User: The target is a cystatin domain-containing protein from Onchocercidae.

Target sequence: MELLPTILTKVNQQSNDEYHLMPIKLLKVSSQVVAGMKYKMEVQVARSECKKSANEQVNLKACKKLEGHPEQVMTLEVWEKPWEDFLQVNILETKALSSV

Starting minibinder sequence: SNEERRNSFEFPLKNERATRLFLEFARRQHEIGLEGKRTGDVPLAIRLQKRTFRRYKRLIKEALAQ

Expert: Every structure and binding outcome discussed here is a computational prediction rather than a measurement.

User: The first trial swaps the binder's lysine 61 to glutamate. What happens?

Expert: Predicted affinity is essentially unchanged. Position 61 lies in the binder's third helix, and neither side chain makes steady contact with the target, which probably explains why reversing the charge matters so little. Elsewhere, binder Leu23 picks up the target's Leu3, to no clear benefit. The starting design remains the parent, the best design so far.

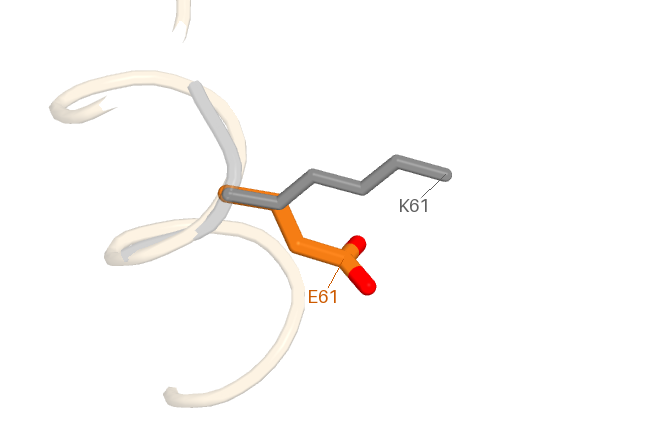
Lysine 61 to glutamate, with the old side chain gray and the new one orange; target residues are blue in close-ups, but none is near enough to appear here. These views use one predicted model apiece and draw its polar contacts as dashes; the description keeps to bonds found in a majority of the models.

User: What about leucine 34 to isoleucine, in the second helix?

Expert: Predicted binding stays about the same. Both side chains rest against Pro82 in a target loop, and as greasy groups of equal size they seem interchangeable here. The parent keeps Leu34.

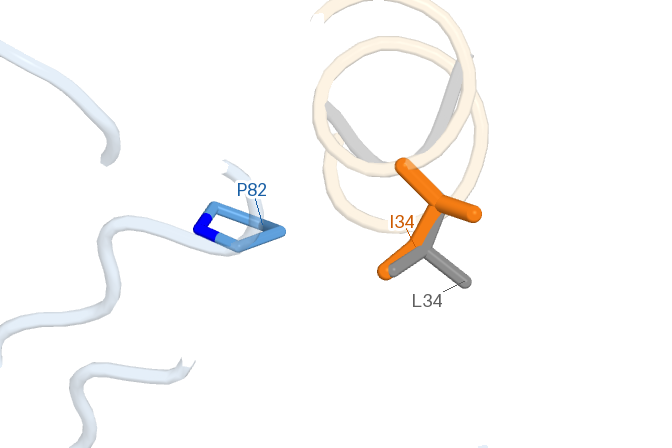
Leucine 34 to isoleucine, beside the target's Pro82.

User: And alanine 26 to methionine, in the same helix?

Expert: There is no real shift in predicted affinity. Alanine touches the target's Leu3 and Tyr39, while methionine touches only Tyr39. Binder Phe22 also loses Leu3, but binder Phe25 and Gln49 gain the target's Ser31 and Met37, respectively. The longer side chain appears to trade some contacts for others, and Ala26 stays.

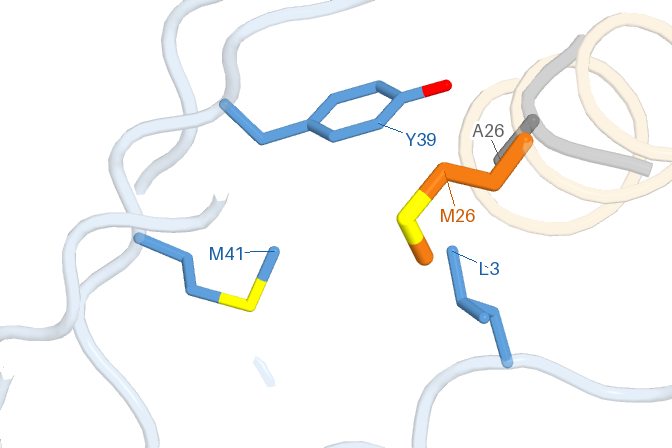
Alanine 26 to methionine, with the target's Leu3, Tyr39 and Met41.

User: How does alanine 45 to phenylalanine fare, in the third helix?

Expert: Predicted affinity falls. The small alanine sits against the target's Trp83, whereas phenylalanine finds no steady partner. Binder Gln49 loses Trp83 too, although binder Leu23 gains the target's Leu3. The ring may be too bulky to settle beside the tryptophan, so the parent retains alanine.

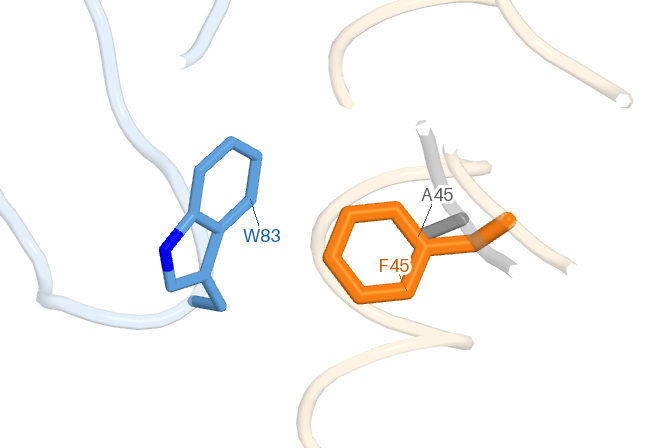
Alanine 45 to phenylalanine, near the target's Trp83.

User: What does leucine 13 to phenylalanine do, in the loop after the binder's strand?

Expert: It leaves predicted binding about level. Leucine touches the target's Leu26 and Val29 and forms a backbone hydrogen bond with Leu27. Phenylalanine preserves all that and also lies against Leu27 and Lys28. Leucine may already cover the useful hydrophobic surface, and the swap is not kept.

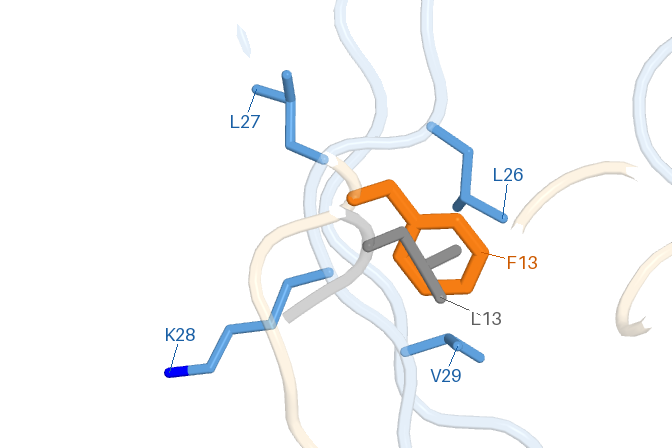
Leucine 13 to phenylalanine, with the target's Leu26, Leu27, Lys28 and Val29.

User: What comes of glycine 33 to leucine, in the second helix?

Expert: Predicted binding is stronger. Glycine only grazes the target's Pro82 and Trp83, while leucine nestles against both and against the target's Gly36. Binder Lys37 and Gln49 gain hydrogen bonds to the backbones of the target's Trp83 and Gly36, respectively, and binder Phe22 reaches the target's Met41.

In exchange, Lys37 gives up its salt bridge to the target's Asp85, binder Val42 leaves Trp83, and binder His30 no longer presses against the target's Glu80, though their hydrogen bond survives. Leucine probably fills a hydrophobic gap between two target loops, and it also suits a helix better than glycine. This design becomes the parent.

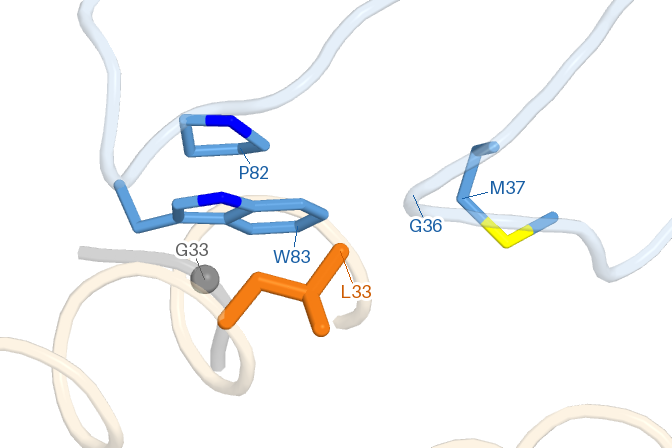
Glycine 33 to leucine, among the target's Gly36, Met37, Pro82 and Trp83.

User: On that parent, how about phenylalanine 11 to tyrosine, in the strand?

Expert: Predicted affinity holds roughly steady. Tyrosine keeps the backbone hydrogen bond to the target's Val29, adds contact with Val29, Ser30 and Ser31, and hydrogen-bonds to Ser31. Binder Leu13 also gains the target's Lys28. However, binder Asn7 loses its backbone bond to the target's Val33, and binder Phe9 and Glu10 ease away from Ser31 and Lys28, respectively. These changes may cancel out. Phe11 stays.

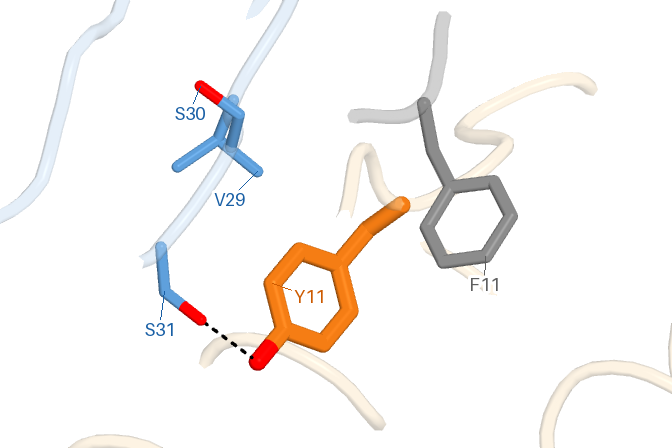
Phenylalanine 11 to tyrosine, alongside the target's Val29, Ser30 and Ser31.

User: And the binder's glycine 36 to alanine, in the second helix?

Expert: Predicted affinity falls sharply, although neither residue has steady contact with the target. The losses come in the third helix: binder Gln49 drops its hydrogen bond to the target's Gly36 and its contact with the target's Met37, and binder Phe53 leaves the target's Ser31. One possibility is that the added methyl group disturbs how the binder's helices fit together. Glycine is retained.

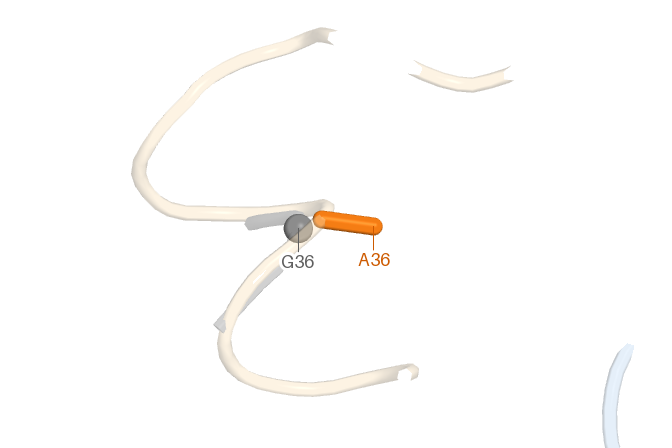
Glycine 36 to alanine in the binder, with no target residue near enough to be drawn.

User: What is the result of phenylalanine 53 to leucine, in the third helix?

Expert: Predicted affinity rises. Phenylalanine spans the target's Ser31, Gln32, Val33 and Met37, while leucine touches only Val33. Binder Phe25 now reaches Ser31 and binder Lys50 reaches Val33, as binder Gln49 lets go of Met37. The contacts alone do not explain the gain, though a smaller hydrophobic side chain may let its neighbors settle more comfortably. Leu53 joins Leu33 in the new parent.

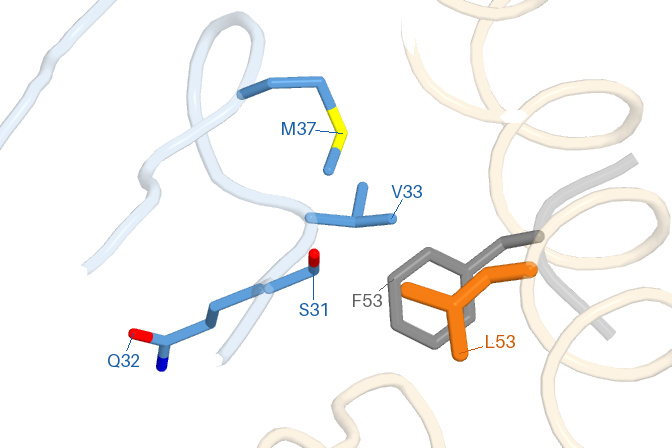
Phenylalanine 53 to leucine, with the target's Ser31, Gln32, Val33 and Met37.

User: What happens with phenylalanine 9 to lysine, in the strand?

Expert: Predicted binding is far weaker, and the binder can no longer be placed on the target with confidence. Phe9 lies against the target's Ser31 and pairs with its backbone. With no reliable structure for the lysine version, the cause is uncertain, but the ring may help hold the strand in position. The parent is unchanged.

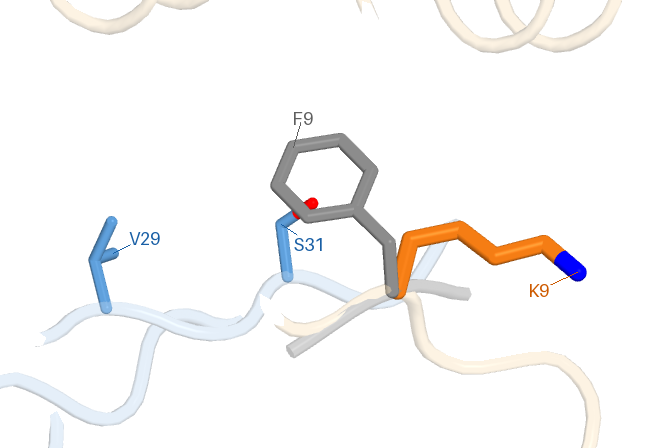
Phenylalanine 9 to lysine, near the target's Val29 and Ser31.

User: And leucine 34 to phenylalanine, back in the second helix?

Expert: This brings a large fall in predicted affinity. Phenylalanine still touches the target's Pro82, as leucine does, and the only contact lost is between binder Ala26 and the target's Tyr39. That hardly accounts for so large an effect. Since isoleucine is tolerated, the ring's size or shape may be the problem. Leu34 remains.

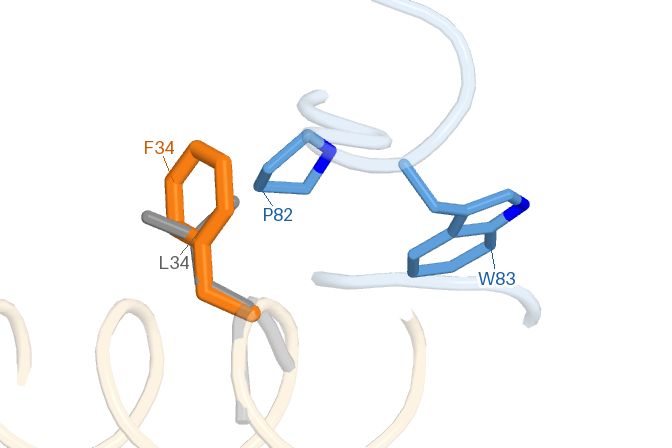
Leucine 34 to phenylalanine, beside the target's Pro82 and Trp83.

User: How does asparagine 7 to serine do, in the first helix?

Expert: Predicted binding is neither clearly stronger nor weaker. Both residues hydrogen-bond to the target's Val33 backbone to backbone, an interaction that needs no particular side chain. The parent keeps Asn7.

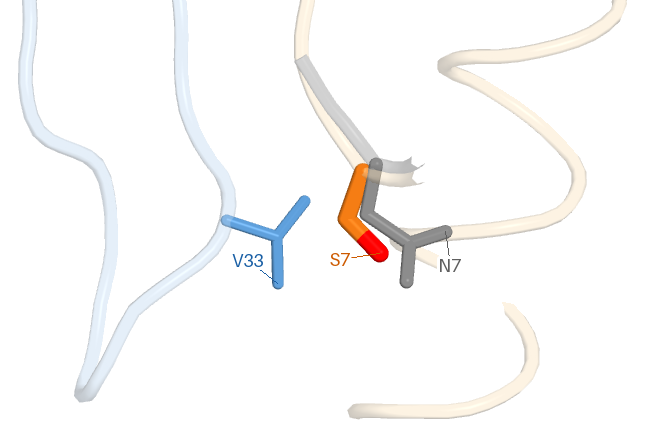
Asparagine 7 to serine, next to the target's Val33.

User: What about histidine 30 to leucine, in the second helix?

Expert: Predicted binding becomes much weaker. Histidine touches the target's Met1 and Pro82 and hydrogen-bonds to its Glu80, whereas leucine keeps only Pro82. Binder Ala26 also loses the target's Tyr39, and binder Lys37 loses its bond to the backbone of the target's Trp83. Leucine has no polar group to offer the glutamate, which likely contributes to the loss. His30 stays.

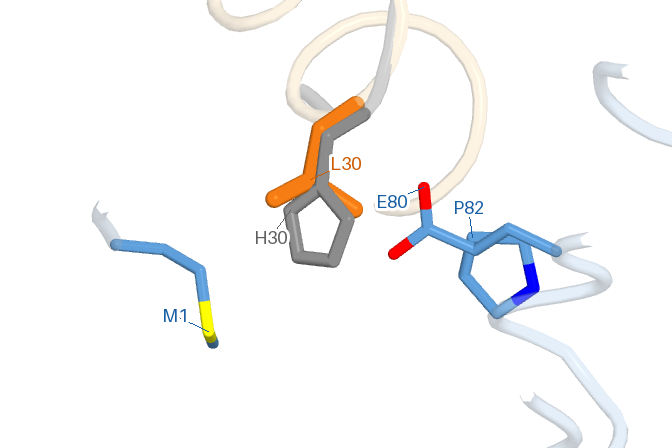
Histidine 30 to leucine, with the target's Met1, Glu80 and Pro82.

User: And phenylalanine 11 to isoleucine, in the strand?

Expert: Predicted affinity falls steeply, and no dependable binding arrangement emerges. Phe11 meets the target through a backbone hydrogen bond to Val29, which isoleucine could in principle also make, so that contact does not explain the result. Tyrosine's being tolerated suggests that an aromatic ring matters here, perhaps to support the binder's own fold. The swap is dropped.

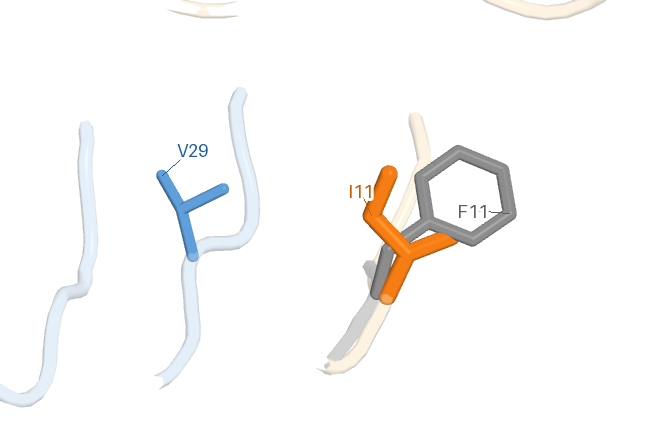
Phenylalanine 11 to isoleucine, by the target's Val29.

User: What does proline 12 to glutamate do, also in the strand?

Expert: It makes predicted binding stronger. Proline merely brushes the target's Leu27 and Lys28, while glutamate lies against Lys28. Binder Leu23 and Ala26 also gain the target's Leu4 and Leu3, respectively. A negative charge may suit the lysine, although no salt bridge is modelled, and removing proline may relax the strand. The parent now carries Glu12, Leu33 and Leu53.

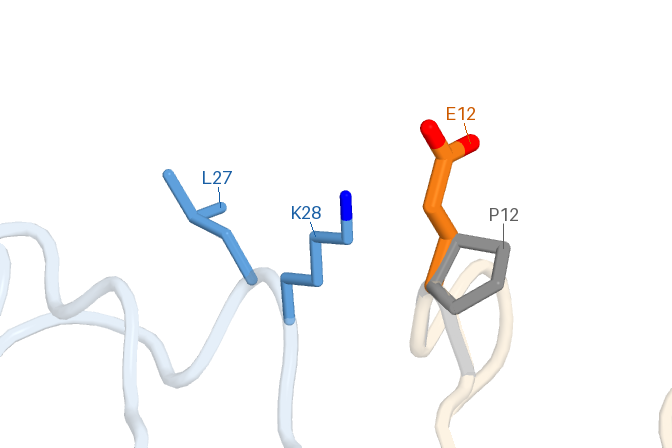
Proline 12 to glutamate, with the target's Leu27 and Lys28.

User: And swapping that glutamate 12 to glutamine?

Expert: Predicted affinity falls. Both side chains touch the target's Lys28, so the contacts do not distinguish them. Glutamine is similar in shape but neutral, which suggests that glutamate's charge contributes, beyond any benefit of removing proline. Glu12 is kept.

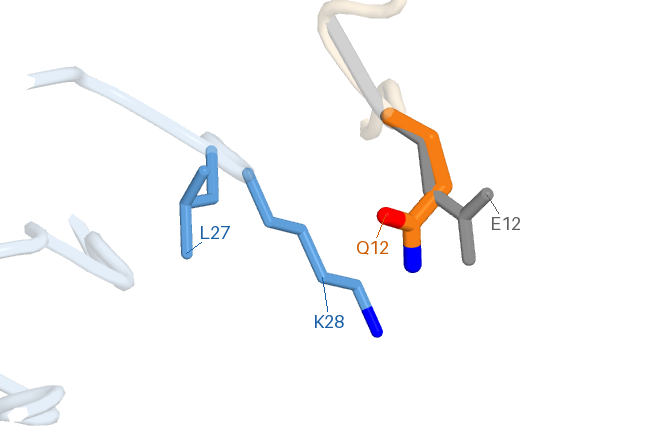
Glutamate 12 to glutamine, with the target's Leu27 and Lys28.

User: How about phenylalanine 9 to valine, in the strand?

Expert: Predicted binding is much weaker. Valine preserves both the backbone bond and the contact with the target's Ser31. Yet binder Glu10 loses the target's Lys28, salt bridge included, and binder Phe22 loses the target's Leu3 as binder Leu23 gains it. Taken with the lysine result, this suggests that position 9 needs a large ring, since a small hydrophobic group is not enough. Phe9 stays.

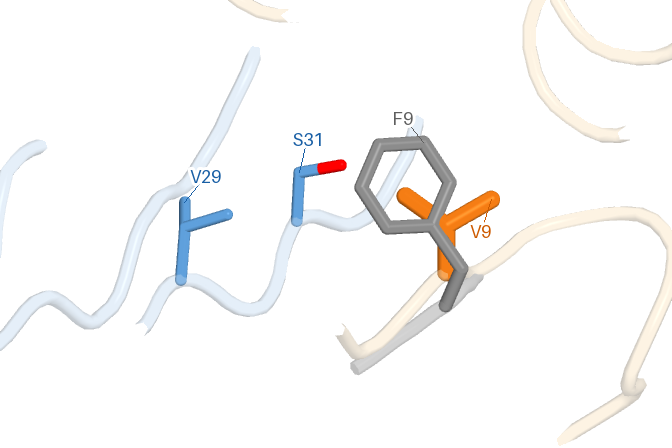
Phenylalanine 9 to valine, near the target's Val29 and Ser31.

User: What happens with glutamate 10 to glutamine, next along the strand?

Expert: Predicted affinity barely moves. Glutamate touches the target's Ser30 and Lys28 and forms a salt bridge with the lysine, while glutamine keeps only Ser30. The bridge seems dispensable, perhaps because binder Glu12 still offers a nearby negative charge. Its loss is therefore unlikely to explain the valine result by itself. The parent keeps Glu10.

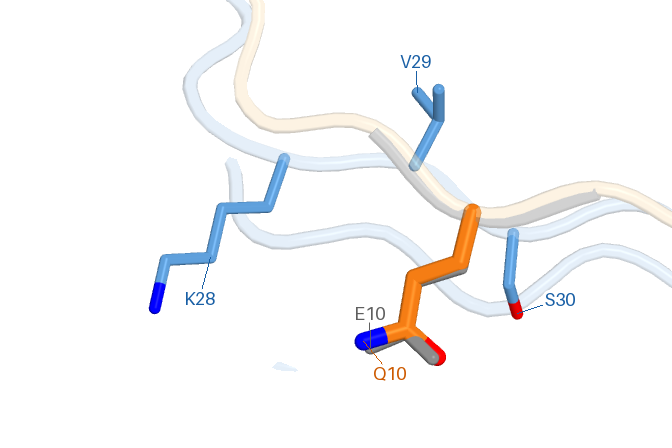
Glutamate 10 to glutamine, with the target's Lys28, Val29 and Ser30.

User: Which design is best overall?

Expert: It is the one combining glycine 33 to leucine, phenylalanine 53 to leucine and proline 12 to glutamate. Its predicted binding is far stronger than the starting design's, and its interface is modelled with confidence.

Final sequence: SNEERRNSFEFELKNERATRLFLEFARRQHEILLEGKRTGDVPLAIRLQKRTLRRYKRLIKEALAQ

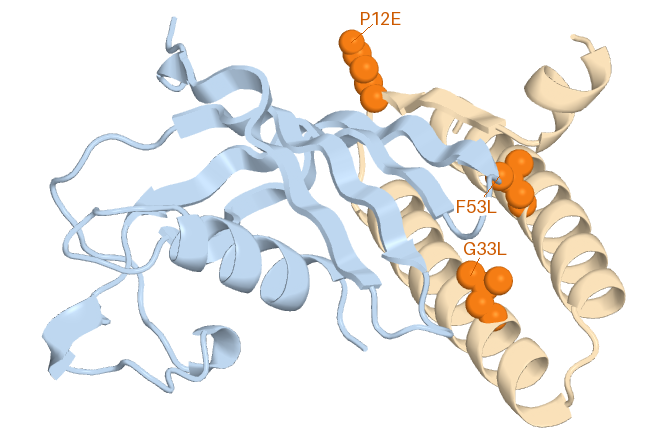
The whole final complex, with the target pale blue, the binder pale orange and the side chains that differ from the start as orange spheres.

User: What does this target want from a binder?

Expert: The predictions favor backbone pairing along the target's strand, with binder positions 7, 9, 11 and 13 bonded to the target's Val33, Ser31, Val29 and Leu27. They favor aromatic rings at binder positions 9 and 11, a hydrophobic side chain at 13, and a negative charge at 12, beside the target's Lys28. The charge at 10 matters less.

In the helices, they favor leucine at binder position 33 against the target's Gly36, Pro82 and Trp83, leucine or isoleucine at 34 against Pro82, histidine at 30 to hydrogen-bond with the target's Glu80, and leucine at 53 against the target's Val33. Binder Phe22 and Phe25 cover further hydrophobic surface, including the target's Leu3, Tyr39 and Met37, though no trial tests them.

The predictions argue against bulky rings at binder positions 34, 45 and 53, losing the rings at 9 or 11, a purely greasy residue at 30, and even a methyl group added to the binder's Gly36.